Nanobody design against a DUF6894 family protein from Rhizobium

The target is a DUF6894 family protein from Rhizobium, and the sequence used here may represent one domain of it. The binding site combines the face of a helix, neighbouring strands and a loop. All structures and binding outcomes described here are computed predictions, and none has been measured in an assay.

Target sequence: MLVHFTFNDGNGVQQDGTQSFEDVTAAKREALSALAQSLQEDLRSSGEILGSVAGLDESGQPLFSVTMRVMIDDVSPEKVGQSSP

Starting nanobody sequence: QVQLQESGGGLVQAGGSLRLSCAASGGYDSIRALAWFRQAPGKAREFAAGIDTVFGFTDYEDSVKGRFTISRDNAKNTMYLQMNSLKPEDTAVYYCAASERFSFNRLRDEDFYDYWGKGTQVTVSS

Residues are numbered sequentially along each chain, without an antibody numbering scheme. The starting binder reaches the target's strands and helix through CDR2, while CDR3 runs along the helix to target Glu41 and Asp42. Each mutant is built on the current lead and compared with it.

The edit L107K replaces a CDR3 leucine that has no steady target contact. It is worth a look, because it improves predicted binding. Lys107 hydrogen bonds to target Gln15, and binder Arg32 gains hydrogen bonds to target Ser33 and Gln37. A long polar side chain probably suits this edge of the site better than leucine. The mutant becomes the current lead.

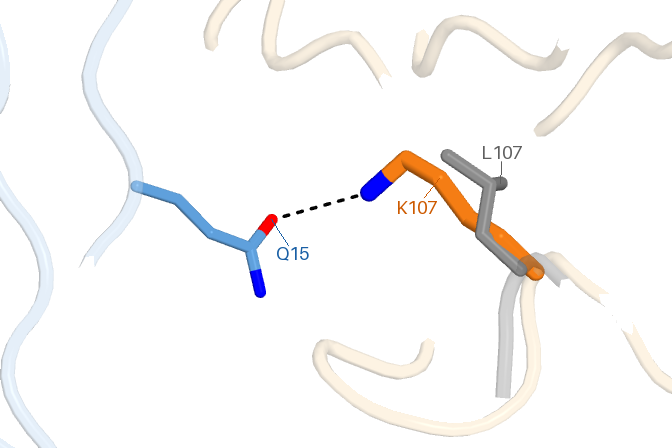
L107K beside target Gln15, with the old side chain in gray, the new one in orange and target residues in blue. Only one of the repeated predictions is pictured each time, with dashes for its possible hydrogen bonds; the text follows the consensus of the predictions, so the two can differ.

F112L shrinks a CDR3 phenylalanine that rests against target Glu41. As far as modelled binding goes, the edit is neutral. Leucine makes the same contact, which suggests that an aromatic ring is unnecessary here. The lead keeps Phe112.

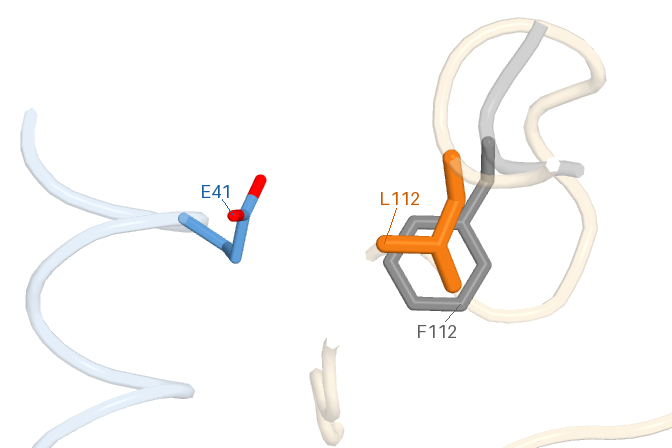
F112L beside target Glu41.

F102Y adds a hydroxyl to a CDR3 residue that lies on target Ala34 and Ser38 and shares a backbone hydrogen bond with Gln37. The edit is favorable for predicted binding. Tyr102 keeps that bond, packs against Ala34 and Gln37, and gains a backbone-to-backbone hydrogen bond with Ser38. It may seat the loop better on this partly polar helix face, and it is carried forward.

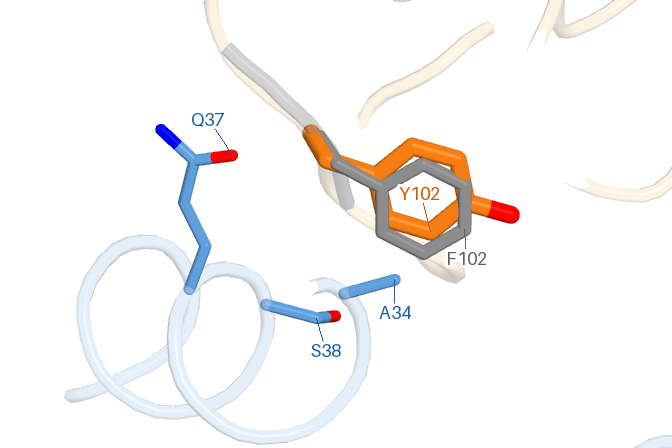
F102Y with target Ala34, Gln37 and Ser38.

A33R places a long, charged side chain at a CDR1 position with no consistent target contact. The likely effect is that binding gets neither stronger nor weaker. Arginine finds no steady partner either, which may explain the indifference. The lead is unchanged.

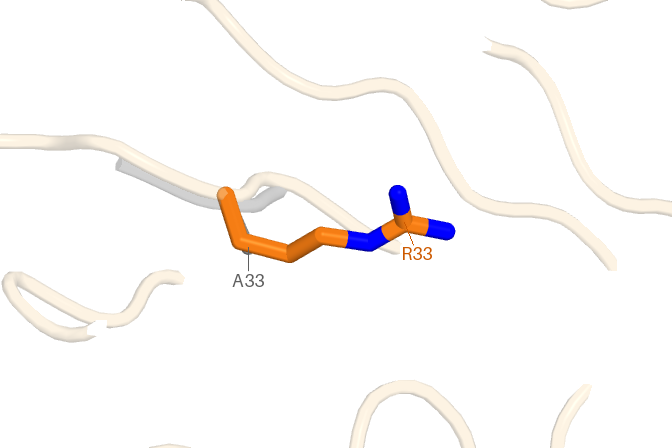
A33R, with no target residue close enough to be drawn.

F104Q removes a CDR3 ring that touches target Phe7, Leu35, Ser38 and Val53. Carrying it, the binder is predicted to bind like the current lead. Gln104 retains the Phe7 contact and a backbone hydrogen bond to Ser38, and it hydrogen bonds to target Gln15. That polar contact may offset the lost hydrophobic packing. Phe104 stays.

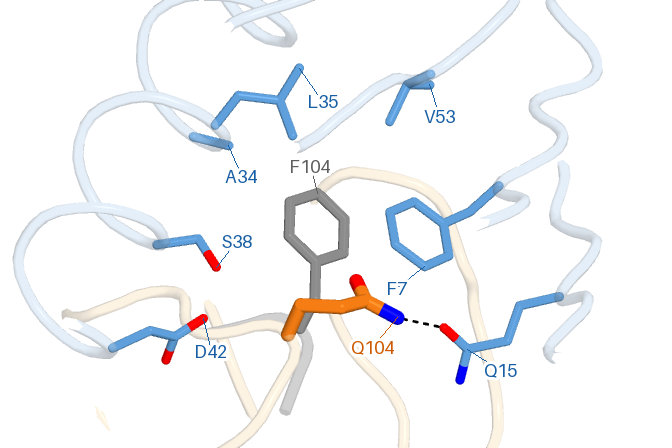
F104Q among target Phe7, Gln15, Leu35, Ser38 and Val53.

E100V replaces a CDR3 glutamate that only grazes target Gln37. It is worth a look, because it removes a charge without moving predicted binding. Valine is equally peripheral, so the position probably contributes little directly. The edit is not kept.

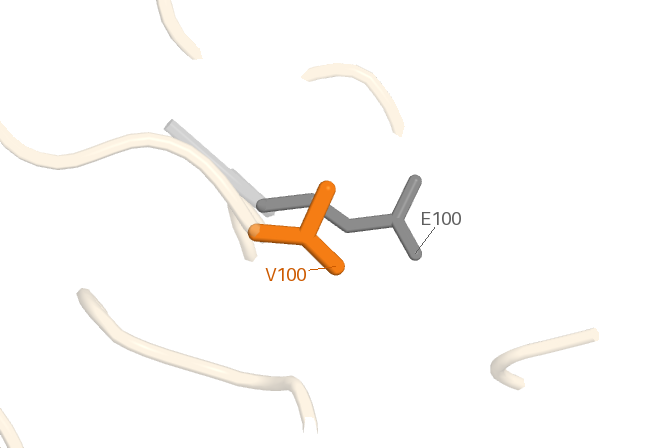
E100V, with no target residue near enough to be shown.

V54G strips the side chain from a CDR2 residue that leans on target Glu30. As far as predicted binding goes, it is strongly detrimental. Glycine merely brushes target Gln19, Phe21 and Glu30, and binder Phe55 loses its contact with target Val53. Valine probably both fills space and restrains the loop, so it is retained.

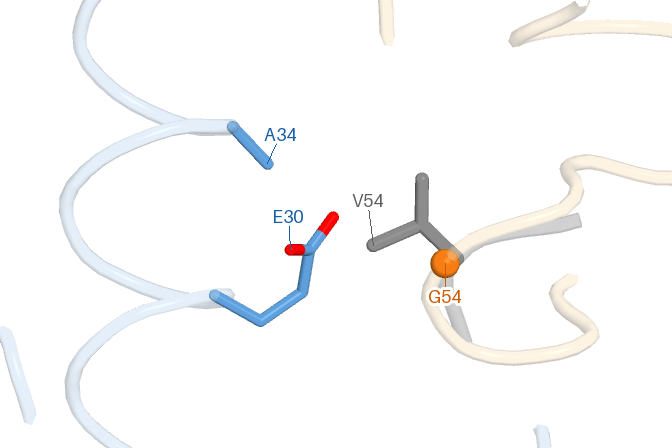
V54G with target Glu30 and Ala34.

F57Y adds a hydroxyl to a CDR2 ring that spans two target strands, covering Phe5 to Phe7 and Gln15 to Gly17. The edit is unfavorable for modelled binding and is dropped. Tyr57 packs only against Gln15 and Asp16. The hydroxyl appears to be poorly accommodated, displacing the ring from the first strand.

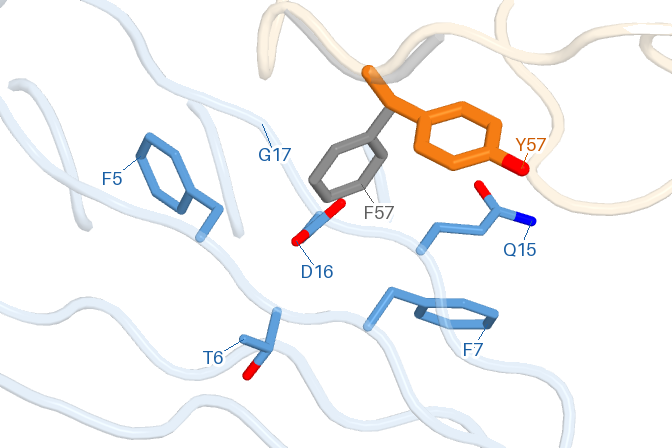
F57Y over target Phe5 to Phe7 and Gln15 to Gly17.

Y102H+S103N+F104Q rewrites three consecutive CDR3 residues, which touch the target helix, Asp42 and the hydrophobic patch around Phe7. The likely effect is that binding gets much weaker. His102 keeps only the Ala34 contact, Asn103 hydrogen bonds to target Glu41 instead of Asp42, and Gln104 gives up Leu35 and Val53. Since F104Q alone is neutral, the loss probably involves the other edits or their combination with it. None is kept.

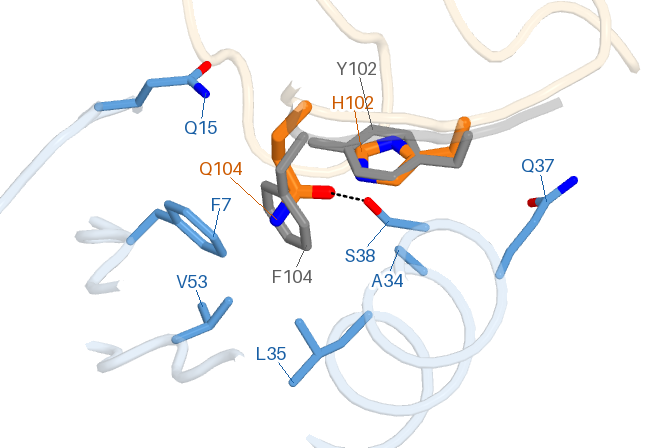
Y102H and F104Q with target Phe7, Gln15, Ala34, Gln37 and Ser38.

F57W enlarges the CDR2 ring that bridges the two target strands. Carrying it, the binder is predicted to bind worse than the current lead. The contacts do not readily explain this, since Trp57 keeps them all and adds a hydrogen bond to the backbone of target Phe5. Binder Arg106 does come close to the like-charged target Arg44. Together with the tyrosine result, this suggests a site sized for phenylalanine, which stays.

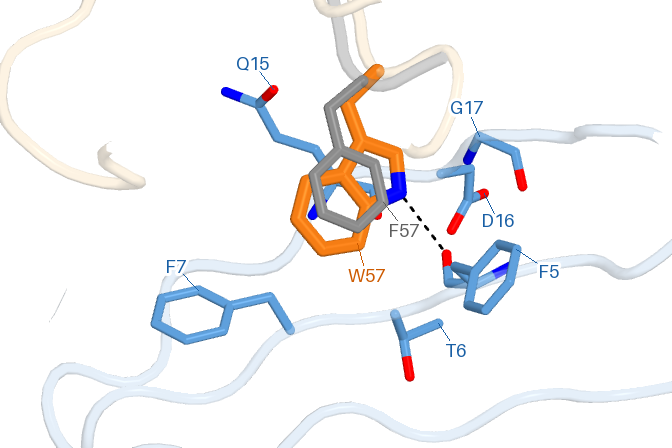
F57W against target Phe5 to Phe7 and Gln15 to Gly17.

E100L+Y102F+K107P alters the helix-bound Tyr102 and two residues that, in this lead, only skim target Gln37 and Gln15. The combination is worth a look, because it impairs predicted binding. Leu100 remains marginal, Phe102 lacks the backbone-to-backbone bond with target Ser38, and Pro107 has no steady contact. Undoing the earlier gains at 102 and 107 is a plausible cause, although the edits cannot be separated. The lead stands.

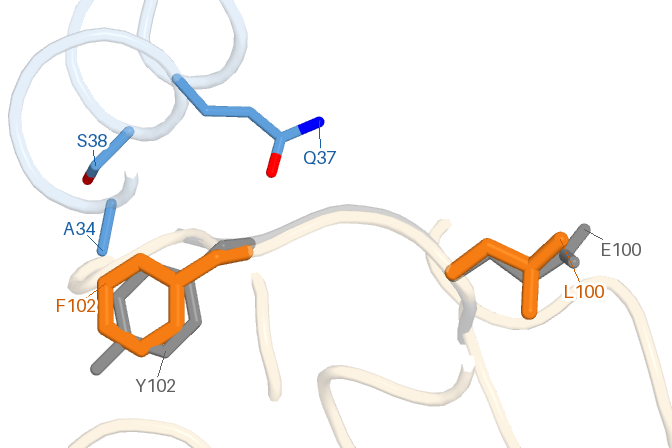
E100L and Y102F with target Ala34, Gln37 and Ser38.

Y102D puts a short acid in place of the ring lying on target Ala34 and Gln37. As far as computed binding goes, it is detrimental. Asp102 still touches both, but the backbone bond with target Ser38 disappears. A smaller side chain may support the loop less well, and its charge is probably unwelcome on a helix bearing Glu30 and Glu41. Tyrosine is retained.

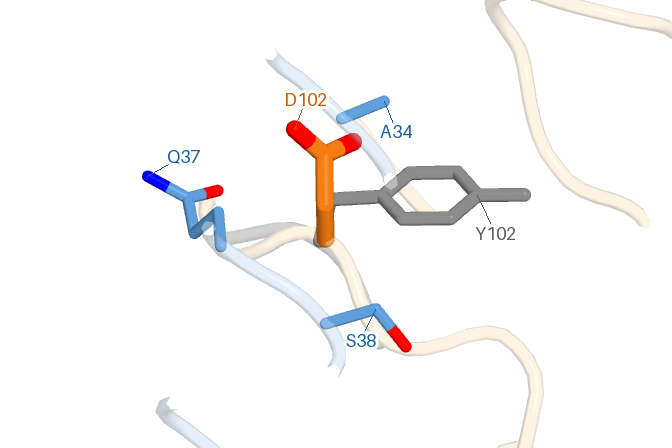
Y102D with target Ala34, Gln37 and Ser38.

A33R+V54I+N105F changes all three CDRs. Binder Ala33 has no steady contact, Val54 touches target Glu30, and Asn105 packs against and hydrogen bonds to target Asp42. The combination is favorable for predicted binding. Arg33 just reaches target Gln15, Ile54 stays on Glu30, and Phe105 trades Asp42 for target Phe7, Ser38 and Ile49. Binder Arg106 also gains contact with target Leu43. The added hydrophobic packing could outweigh the lost hydrogen bonds, but neither V54I nor N105F is tested alone, and A33R by itself is neutral. This mutant becomes the current lead.

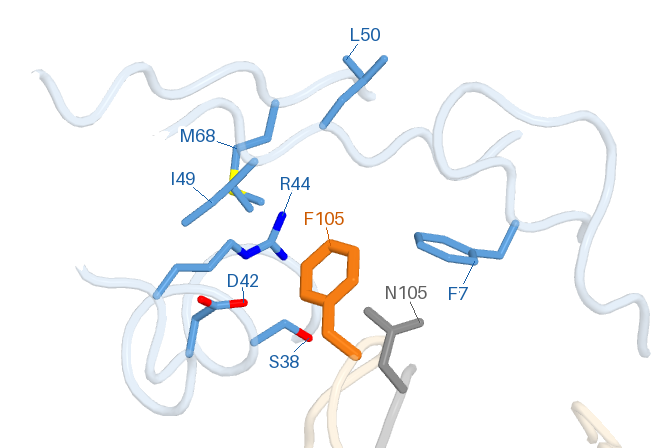
N105F among target Phe7, Ser38, Asp42 and Ile49.

F55Y+F104H+R106N affects three well-connected residues. Binder Phe55 sits between target Phe5 and the helix at Glu30, Ala31 and Ala34, Phe104 covers the patch around target Phe7, and Arg106 forms a salt bridge with target Glu41. The likely effect is that binding gets far weaker. The mutant cannot be placed reliably on the target, so its contacts are unknown. Making two hydrophobic contacts more polar while removing a charge pair may be too much at once, and the edits are discarded.

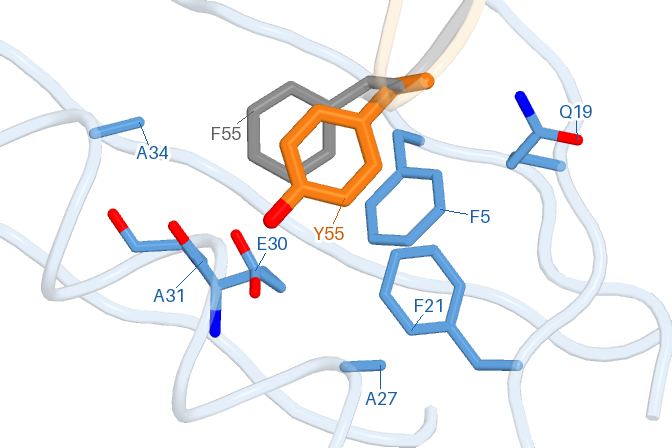
F55Y, laid onto the earlier design's pose, with target Phe5, Glu30, Ala31 and Ala34.

R101E reverses the charge of a CDR3 arginine that forms a salt bridge with target Glu41. Carrying it, the binder is expected to bind worse than the current lead. Glu101 hydrogen bonds to target Gln37 but sits close to Glu41, so attraction probably gives way to repulsion. Arginine is kept.

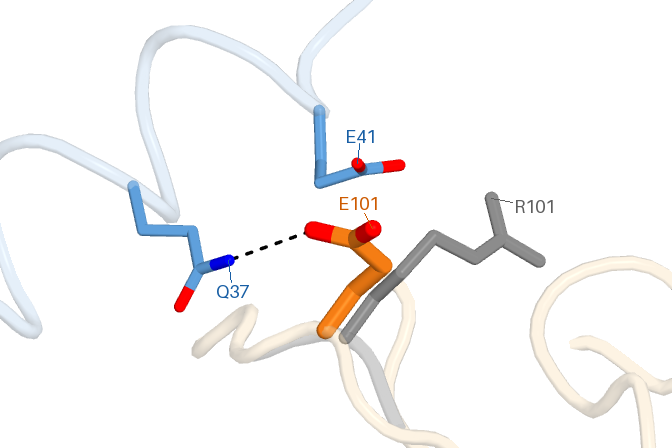
R101E with target Gln37 and Glu41.

G56S+R101N+S103A changes a CDR2 glycine that skirts target Asp16 to Gln19, the arginine paired with target Glu41, and a serine resting on target Ser38. It is worth a look, because it greatly impairs predicted binding. Ser56 and Ala103 make only faint contact, while Asn101 hydrogen bonds to target Gln37. Binder Arg106 also loses its salt bridge, leaving Glu41 without either arginine partner. That may explain much of the loss, though serine could also strain the CDR2 turn. The lead is unchanged.

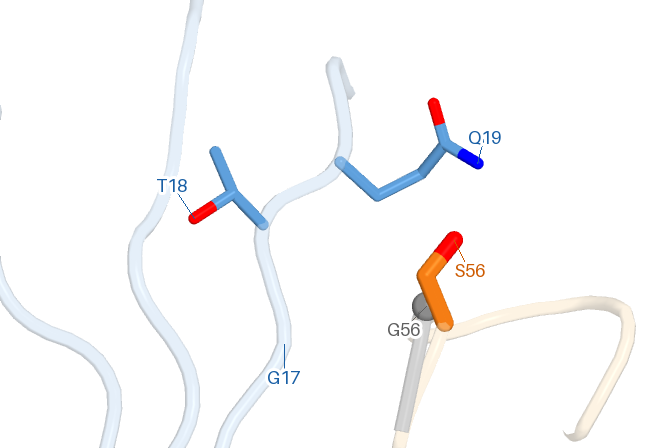
G56S beside target Gly17, Thr18 and Gln19.

F55Q+T58N+F104W replaces the rings that contact target Phe5 and Phe7, along with a CDR2 threonine in slight contact with target Gln15 and Asp16. As far as modelled binding goes, it is severely detrimental and is not adopted. No trustworthy binding arrangement emerges. Glutamine may leave hydrophobic surface uncovered and tryptophan may crowd its site, but no single edit can be blamed.

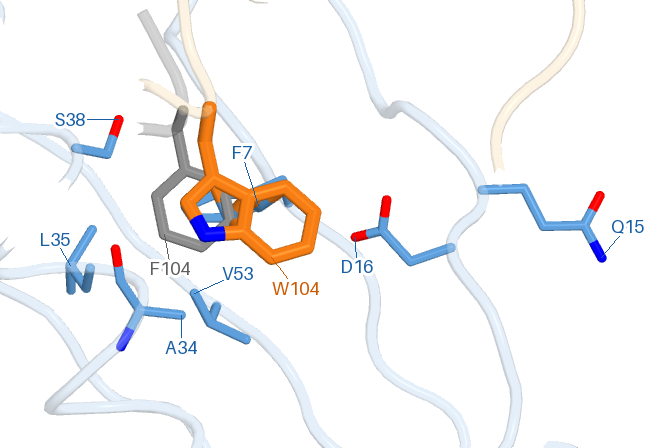
F104W among target Phe7, Ala34, Leu35, Ser38 and Val53.

Y102S reduces the tyrosine on target Ala34 and Gln37 to a small polar residue. The edit is unfavorable for predicted binding. Ser102 touches both and hydrogen bonds to Gln37, but, like phenylalanine and aspartate, it lacks the backbone-to-backbone bond with target Ser38. Ring and hydroxyl together seem to position the loop better than either alone, and Tyr102 stays.

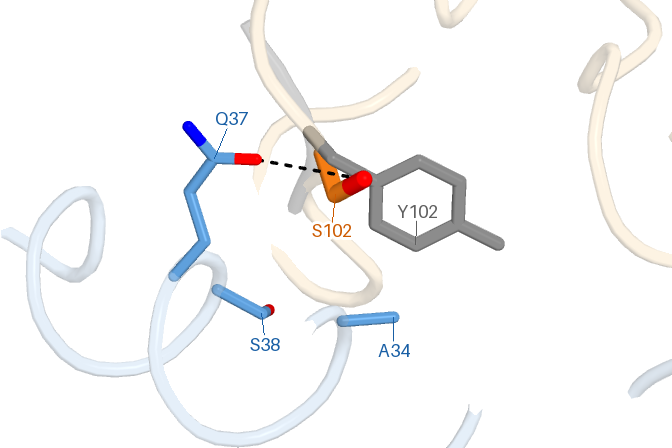
Y102S with target Ala34, Gln37 and Ser38.

The best design overall carries A33R+V54I+F102Y+N105F+L107K. It is predicted to bind far better than the starting nanobody, although confidence in its modelled interface is only moderate.

Final nanobody sequence: QVQLQESGGGLVQAGGSLRLSCAASGGYDSIRRLAWFRQAPGKAREFAAGIDTIFGFTDYEDSVKGRFTISRDNAKNTMYLQMNSLKPEDTAVYYCAASERYSFFRKRDEDFYDYWGKGTQVTVSS

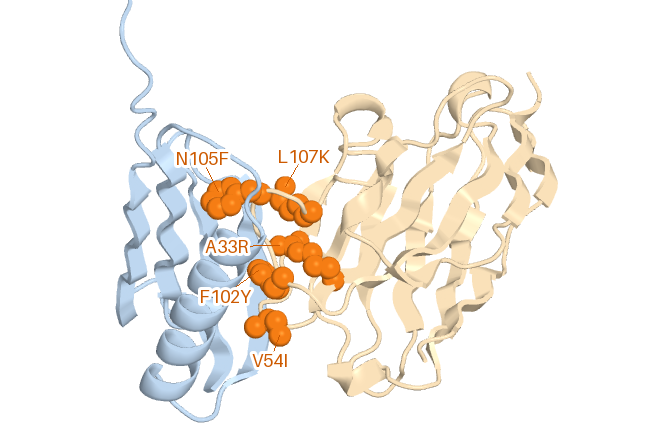
The final complex, with the target in pale blue, the binder in pale orange and side chains that differ from the start as orange spheres.

The predictions favor a binder that covers the target's strands and adjoining helix with hydrophobic side chains and meets Glu41 with positive charge. In CDR2, they favor a branched hydrophobic residue at 54 and phenylalanine at 57. Phe55 also appears central, although it is only ever changed alongside other residues. In CDR3, they favor arginine at 101, tyrosine at 102 and lysine at 107. Arg106, paired with target Glu41, and Phe105, against target Phe7 and Ile49, are supported less directly. Phe104 packs extensively but can give way to glutamine, and positions 33, 100 and 112 tolerate the single edits tried. The predictions argue against glycine at 54, larger rings at 57, an acid at 101, small residues at 102, and replacing the rings at 55 and 104 together.